Student: Which surface does this minibinder cover on its target, a transcriptional repressor from Actinomycetota?

Target: MPTSDQPSTLAVGPSTAAAVLPAMAARDLRLTRHRSAILAVLDGADRPLTTDEIVERSGVPTSTAYRNLAELVDAGVVARVAAAGGDRHELAEPYSASRHHHHLVCVDCGVVTDFEPSRELERLIDREVAALLADHGFEPTEHLFDVRGRCRDCQTR

Starting binder: MYEELGLTEEDLKDLKDNDIDKEYKVMVKLYEKLKKLSPEERREAIEKAKKVFPKEFIKYLEKQ

Here is the predicted structure of the unmutated complex.
């Protein structure tokens, strides 16, 4: 047992860890203190975050944050959202407390917001995606539905 | 010695290894077991777990 308490305000919760650790282990990724801090920041966020925001909130050095985010994206634990001013990151859908993550992406300023398409559209997409194994020999793991456009502020400026 | 919590000697060693990955795997193991217990059984298990698990983890379990 560790006999000393390490003060930490940035630790991933056990429920998120229970979902994420198997996915990380499948890619030979271990949980580290830096990876835990990054995951905790993303778990607590209400929107996808830039790398700079993740660095600021987690205290993880910038180069370490870039490297770990790339590895977590490759493992399917973190999702990357391309946007003006750099990529944003969030927990991938299976590990997020919210429902499916679909985005409105402003092509001018890069702001990313969540939106929820109709239940009917999600069901149609799920049906088409489920058929891909039989029709194309392709095993789906996720789908993305993002809309690129201009936010209200950019429309009026 | 913590057979009532479903923990092996290897699990107890892993909690002491100063390896956050191993520590979290053991914490997740207990977390999943507790979900299957009655409220009374859960409370008793948490009291036993206090002796070997980090205080931050115990606080998390008590909030559930």
């Amino acid at each position: 047992m560790p006999t000393s308490d390490q003060p930490s305000t940035l630790a991933v919760g056990p429920s998120t860890a229970a979902a994420v650790l198997p996915a990380m282990a499948a890619r030979d990724l271990r949980l580290t203190r830096h990876r835990s801090a990054i995951l905790a920041v993303l778990d607590g966020a209400d929107r996808p975050l830039t790398t700079d925001e993740i660095v600021e909130r987690s205290g993880v050095p910038t180069s370490t944050a870039y490297r770990n985010l790339a590895e977590l994206v490759d493992a399917g634990v973190v999702a990357r959202v391309a946007a003006a001013g750099g990529d944003r990151h969030e927990l991938a859908e299976p590990y997020s407390a919210s429902r499916h993550h679909h985005h409105l992406v402003c092509v001018d300023c890069g702001v990313v917001t969540d939106f929820e398409p109709s239940r009917e559209l999600e069901r149609l997409i799920d049906r088409e995606v489920a058929a891909l194994l039989a029709d194309h020999g392709f095993e789906p793991t996720e789908h993305l539905f993002d809309v690129r456009g201009r936010c209200r502020d950019c429309q009026t400026r | 010695m913590y057979e009532e919590l479903g923990l092996t000697e290897e699990d107890l060693k892993d909690l002491k290894d100063n390896d956050i990955d191993k520590e979290y795997k053991v914490m997740v193991k207990l977390y999943e077991k507790l979900k299957k217990l009655s409220p009374e059984e859960r409370r008793e298990a948490i009291e036993k777990a206090k002796k070997v698990f980090p205080k931050e983890f115990i606080k998390y379990l008590e909030k559930q």

Tutor: It covers a largely nonpolar patch around target V12, P14, A17 and A18, plus the R30 to T32 loop, mainly using its second helix. All structures and outcomes here are computed, so experiments might disagree.

Student: Binder D21 salt-bridges target R30, packs against it and L31, and hydrogen-bonds to L31's backbone. Does D21S damage the interface?

Tutor: Yes, predicted binding suffers badly, and no reliable pose emerges. Serine probably lacks the charge and reach to hold R30.

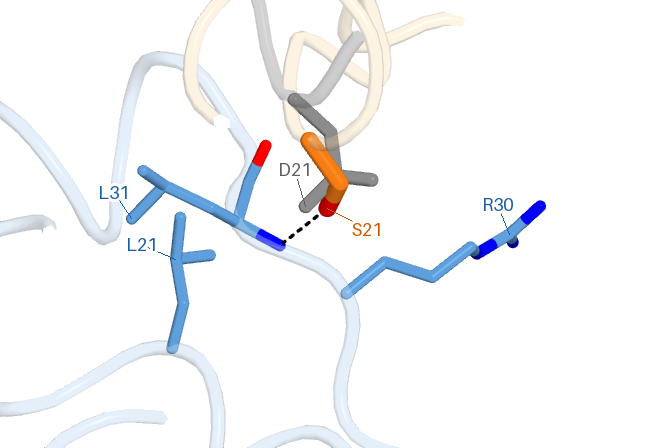
D21S near target L21, R30 and L31, with the old side chain gray, the new orange and target residues blue. The close-ups each come from a single predicted structure, whose polar contacts are dashed; the discussion ignores those that don't recur across predictions.

Student: Binder I20 rests on target T32, while F53 makes no steady contact. Is I20S/F53Y an upgrade?

Tutor: No, it's a large predicted downgrade, with no dependable placement. Losing isoleucine's nonpolar bulk may matter, but either swap could be responsible.

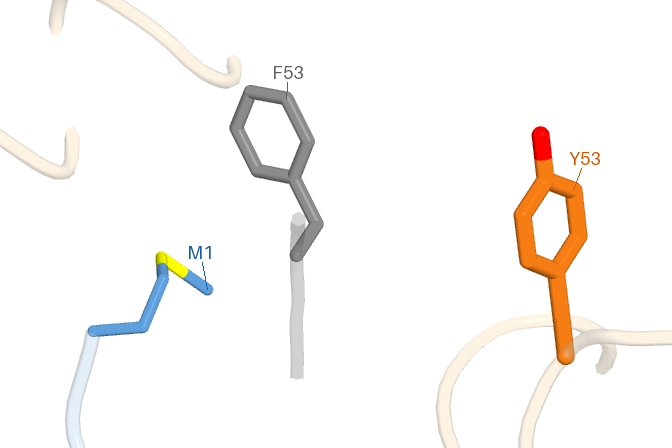
F53Y overlaid on the earlier pose, near target M1.

Student: Would I20Q/V28K bind any differently? Besides I20 on T32, binder V28 touches target A17 and A18.

Tutor: Yes, much more weakly in the prediction, with the pose uncertain. Both swaps make nonpolar contact residues polar, and either might spoil the packing.

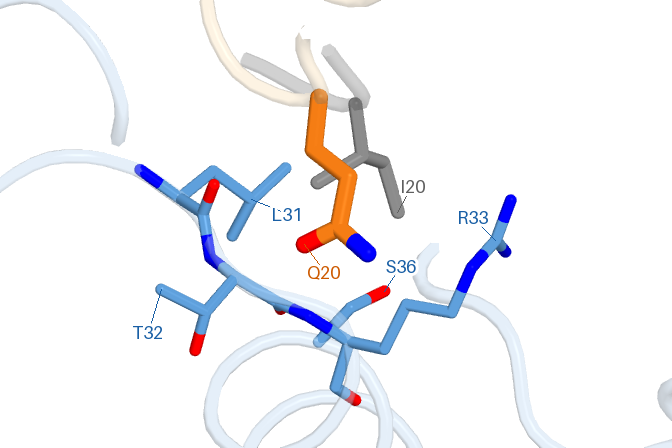
I20Q overlaid on the earlier pose, near target L31, T32, R33 and S36.

Student: Binder D19 also salt-bridges target R30. Does the D19Q variant bind more tightly?

Tutor: No, it's expected to bind far less tightly and finds no convincing pose. Neutral glutamine cannot form that bridge, suggesting R30 favors both aspartates together.

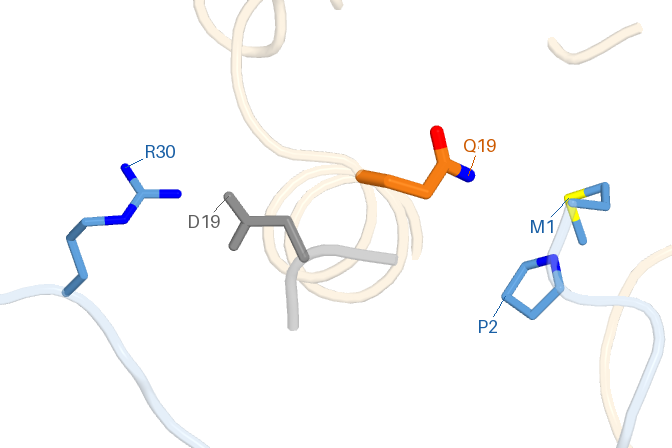
D19Q overlaid on the earlier pose, near target M1, P2 and R30.

Student: Back at binder D21, beside target R30 and L31, should I expect D21Q to change binding?

Tutor: Yes, for the worse, and the modelled pose is unreliable. The drop is smaller than serine's, but both replacements point to a need for negative charge.

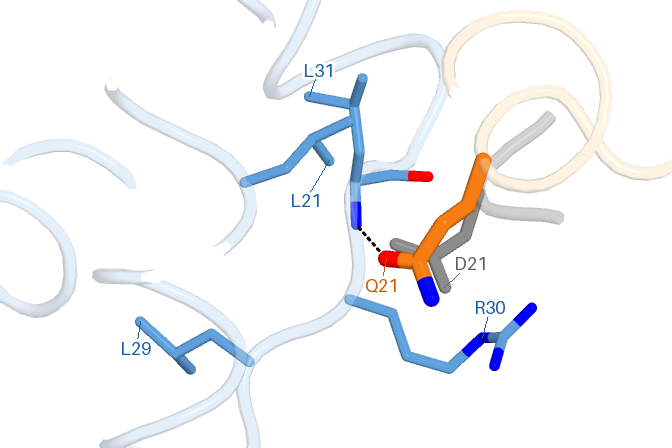
D21Q near target L21, L29, R30 and L31.

Student: Binder Y24 lies against target V12, A17 and L31 and hydrogen-bonds to V12's backbone. Does Y24N impair binding?

Tutor: Yes, predicted binding is severely impaired, leaving no trustworthy pose. Asparagine is probably too short and polar to replace the ring.

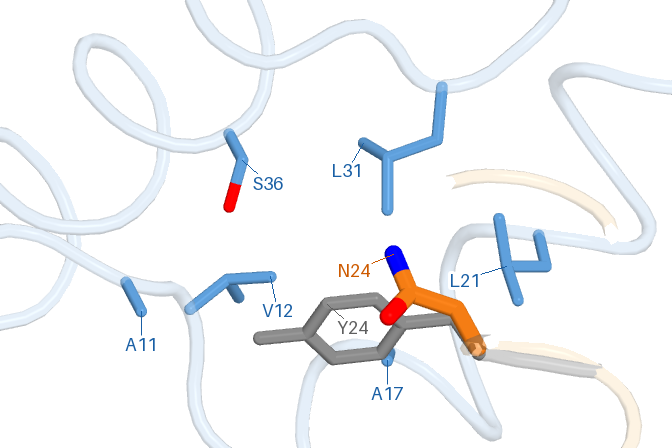
Y24N overlaid on the earlier pose, near target A11, V12, A17, L21, L31 and S36.

Student: Neither K16 nor N18 of the binder steadily touches the target. Does K16R/N18S hurt?

Tutor: Yes, binding likely suffers greatly, with no settled pose. The contacts don't explain it, though the loop leading to D19 might be disturbed.

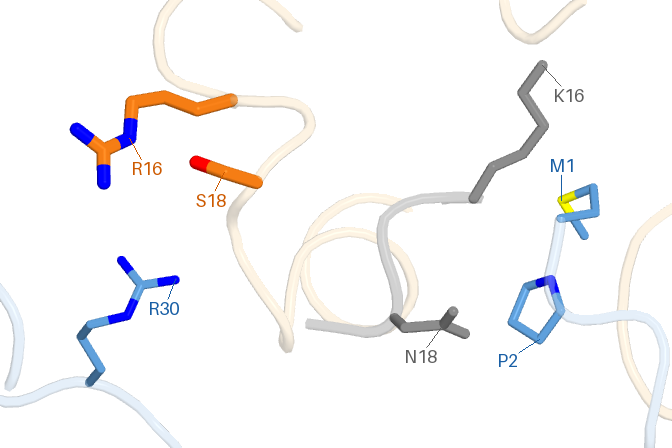
K16R/N18S overlaid on the earlier pose, near target M1, P2 and R30.

Student: Binder F57 sits against target P14. Is F57Y an upgrade?

Tutor: Yes, a large predicted upgrade, and it becomes the running best. The pose shifts, putting Y57 against target P7. Binder I20 gains target L10, E23 hydrogen-bonds to S8, and Y24 reaches L21, while D21 stops packing against L31. The added hydroxyl may favor this broader seating, though it shows no hydrogen bond to the target itself.

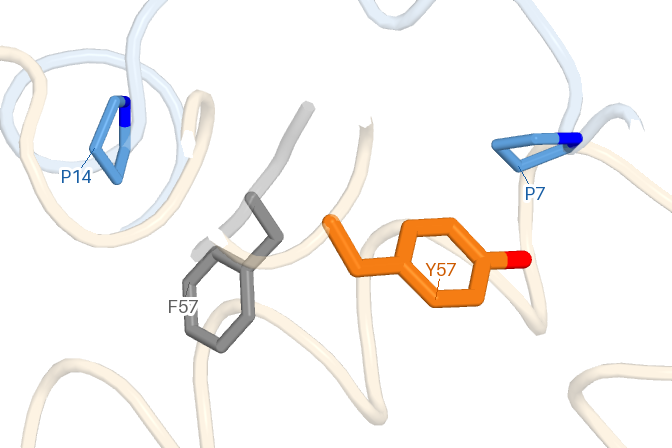
F57Y with target P7 and P14.

Student: Binder Y60 now covers target L10, G13 and P14 and hydrogen-bonds to V12's backbone, while K63 touches P14. Would Y60H/K63L bind differently from the running best?

Tutor: Yes, far more weakly, as modelled. H60 keeps G13 and P14 but bonds to L10's backbone instead, and L63 has no steady contact. Binder M27 gains P14, yet the recent gains at I20, E23 and Y24 vanish. The smaller ring may support that seating poorly, though K63L could contribute.

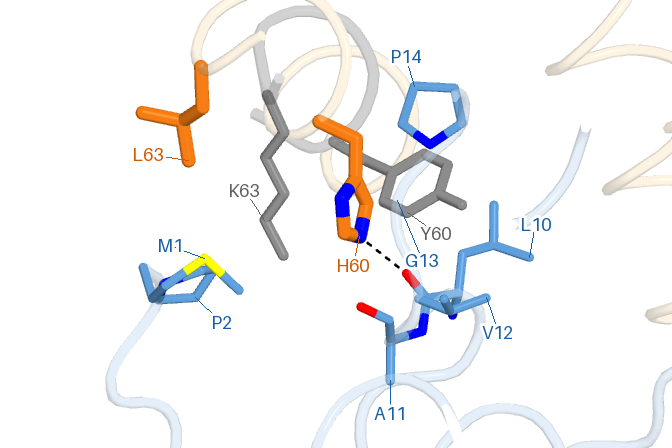
Y60H/K63L near target L10, A11, V12, G13 and P14.

Student: Binder V28 now meets target A17, A18 and L21. Does V28Y bind more tightly?

Tutor: No, predicted binding is much looser, without a credible pose. Tyrosine probably crowds the target helix.

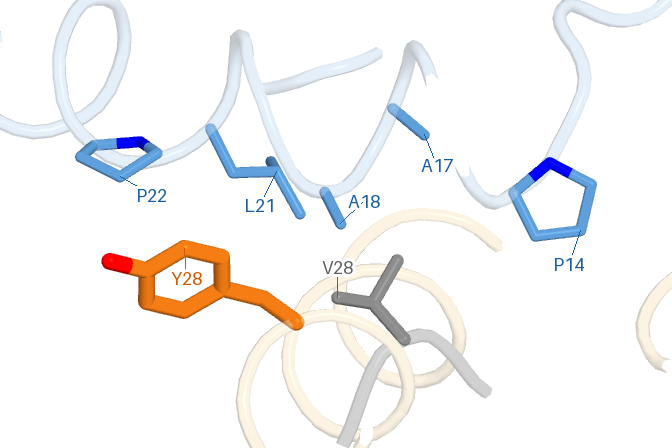
V28Y near target P14, A17, A18, L21 and P22.

Student: Binder I20 nestles among target S8, L10, T32 and R33, and K63 touches P14. Should I expect I20E/K63W to leave binding intact?

Tutor: No, expect a sharp change for the worse, with no clear placement. Even with R33 nearby, glutamate may suit this packing site poorly, but tryptophan's bulk is also a suspect.

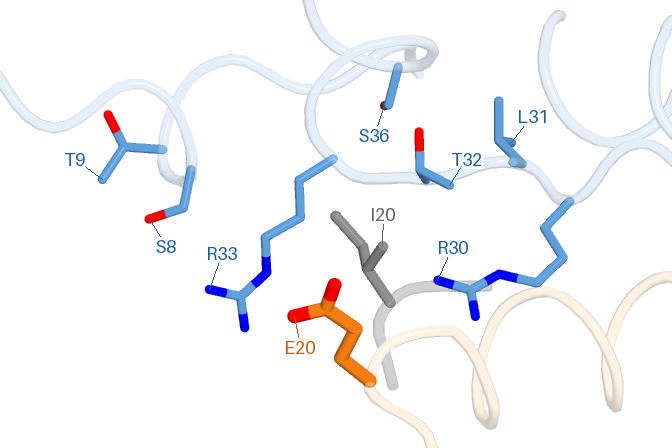
I20E near target S8, T9, R30, L31, T32, R33 and S36.

Student: Binder E56 leans on target P7. Does E56I impair binding?

Tutor: Yes, heavily, by prediction. I56 makes no steady contact, and the pose shifts. Binder M27 gains target P14 and Y60 gains A11, but I20 and Y24 lose L10, and E23 loses its S8 bond. Glutamate may help hold the target's N-terminal stretch in place.

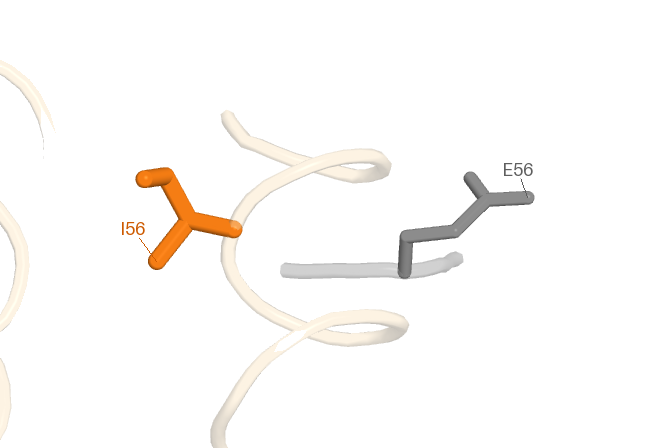
E56I with the old binder overlaid on the new pose and no target residue close enough to draw.

Student: Binder Y24 now packs against target L10, V12, A17, L21, L31 and S36, hydrogen-bonding to S36 and the A11 and V12 backbone. Binder E32 grazes A18. Does Y24V/E32R damage the interface?

Tutor: Yes, binding likely suffers severely, and the pose is unresolved. As with asparagine, losing the ring and hydroxyl is a plausible cause, although E32R isn't tested alone.

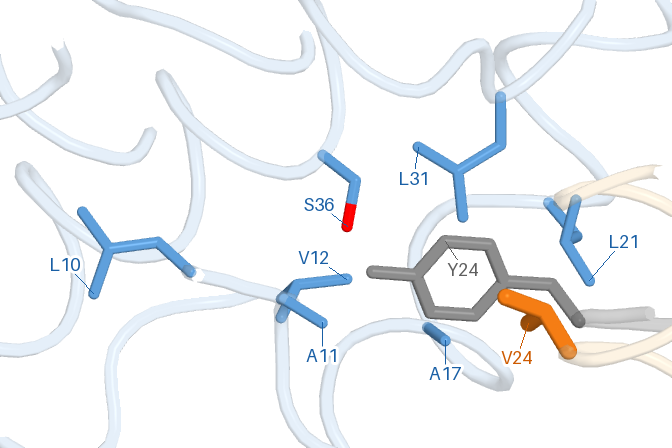
Y24V near target L10, A11, V12, A17, L21, L31 and S36.

Student: Binder V28 contacts target A17, A18 and L21, whereas V52 has no steady partner. Is V28A/V52I an upgrade?

Tutor: Yes, it's a predicted upgrade and the new running best. A28 touches only A18, and I52 still has no steady partner. A small side chain may let the helices sit comfortably, consistent with the lysine and tyrosine results, but V52I could help from within the binder.

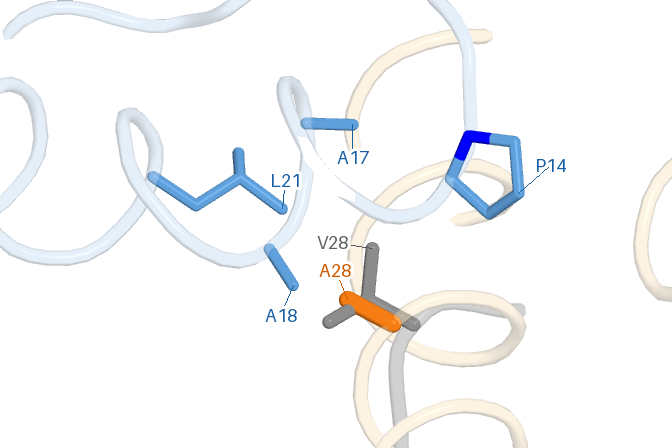
V28A near target P14, A17, A18 and L21.

Student: Binder E23 packs against target S8 and hydrogen-bonds to its side chain and backbone, while E32 touches A18. Would E23Q/E32D bind differently?

Tutor: Yes, much more weakly in the model, with no firm pose. Glutamine may accept those bonds less well, or aspartate may fit the helix poorly.

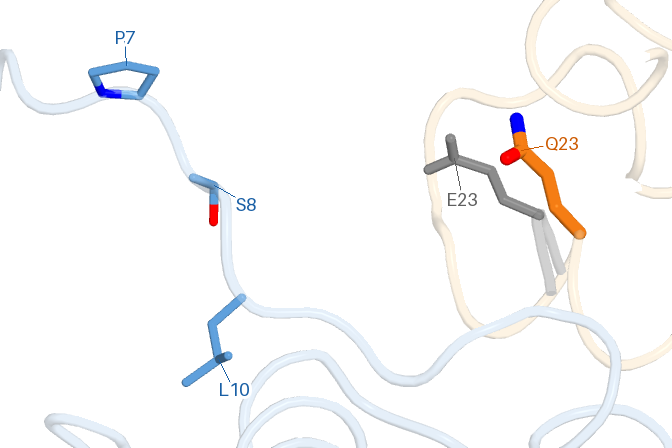
E23Q near target P7, S8 and L10.

Student: With binder I20 against target S8, L10, T32 and R33, and E23 bonded to S8, does I20T/E23I bind more tightly?

Tutor: No, far less tightly by prediction, and its placement is doubtful. Threonine offers less nonpolar surface, and isoleucine's side chain cannot hydrogen-bond, so either could be costly.

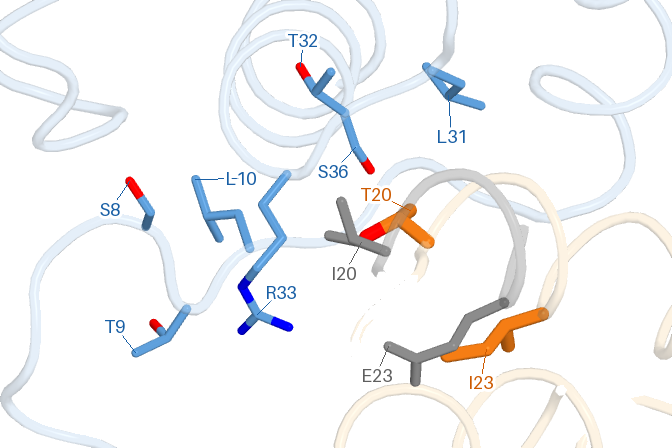
I20T/E23I near target S8, T9, L10, L31, T32, R33 and S36.

Student: Binder E23 holds target S8, and Y60 covers L10, G13 and P14 while bonding to V12's backbone. Should I expect E23Q/Y60F to change binding?

Tutor: Yes, expect it to get much worse, with no reliable pose. Phenylalanine lacks the hydroxyl that probably bonds to V12, but E23Q also appears in an earlier weakened variant, so the blame is unclear.

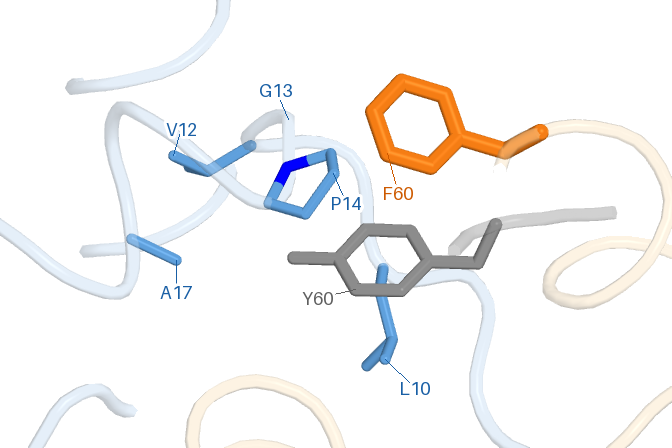
Y60F overlaid on the earlier pose, near target L10, V12, G13, P14 and A17.

Student: Binder M27 rests against target L10. Does M27R impair binding?

Tutor: Yes, predicted binding falls steeply, and no dependable pose remains. A charged group probably sits poorly against leucine.

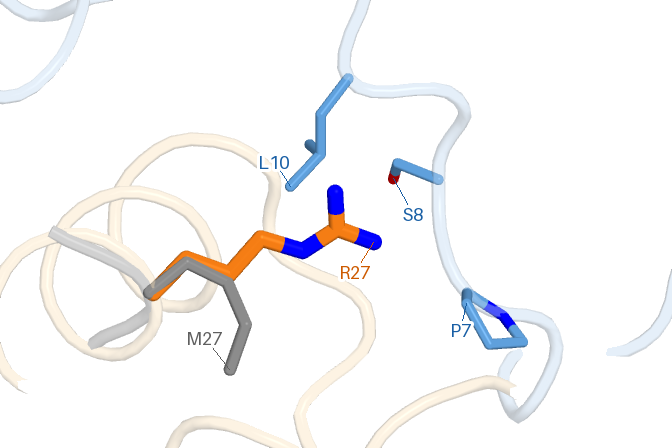
M27R overlaid on the earlier pose, near target P7, S8 and L10.

Student: Binder Q64 has no steady target contact. Does Q64R damage the interface?

Tutor: No, binding likely holds about level, and the running best stays. R64 only brushes target G13, P14 and S15, presumably too lightly to matter.

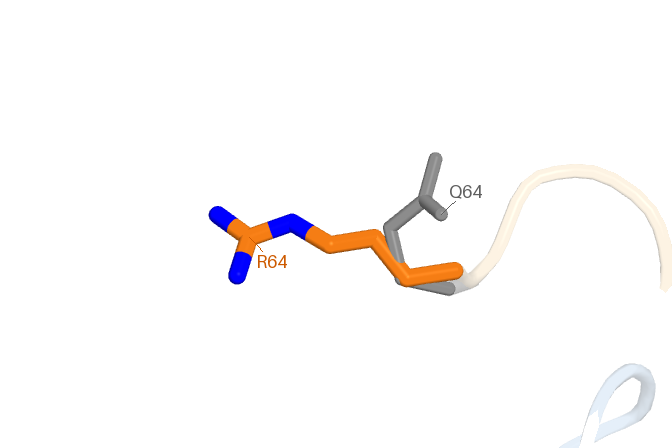
Q64R, with no target residue close enough to draw.

Student: Which design is best overall?

Tutor: The one carrying V28A/V52I/F57Y, predicted to bind far better than the start, with a confidently modelled interface.

Its sequence is: MYEELGLTEEDLKDLKDNDIDKEYKVMAKLYEKLKKLSPEERREAIEKAKKIFPKEYIKYLEKQ

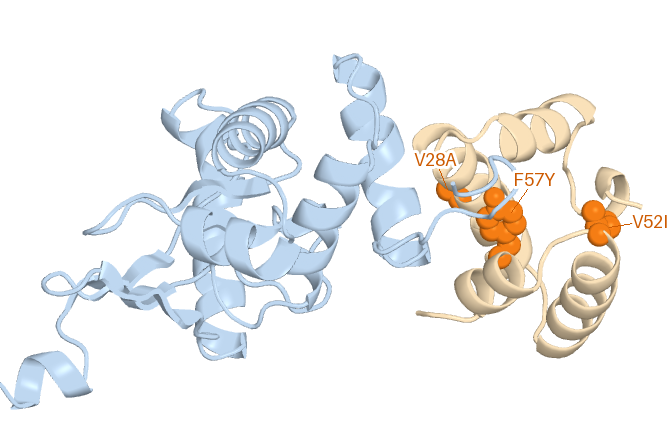
The final complex, with target pale blue, binder pale orange and changed side chains as orange spheres.

Student: So what does this target want from a binder?

Tutor: The predictions favor aspartates at binder positions 19 and 21 for target R30, tyrosine at 24 for the patch around V12, and methionine at 27 against L10. Near target P7, they favor glutamate at 56 and tyrosine at 57.

Less certainly, since these positions change alongside others, they favor isoleucine at 20, glutamate at 23 for target S8, tyrosine at 60 beside P14, and alanine at 28, paired with isoleucine at 52.

They argue against neutralizing the aspartates, shrinking Y24, placing charge at 27 or adding bulk at 28. Even binder positions without steady contacts, such as 16 and 18, may not be free to change.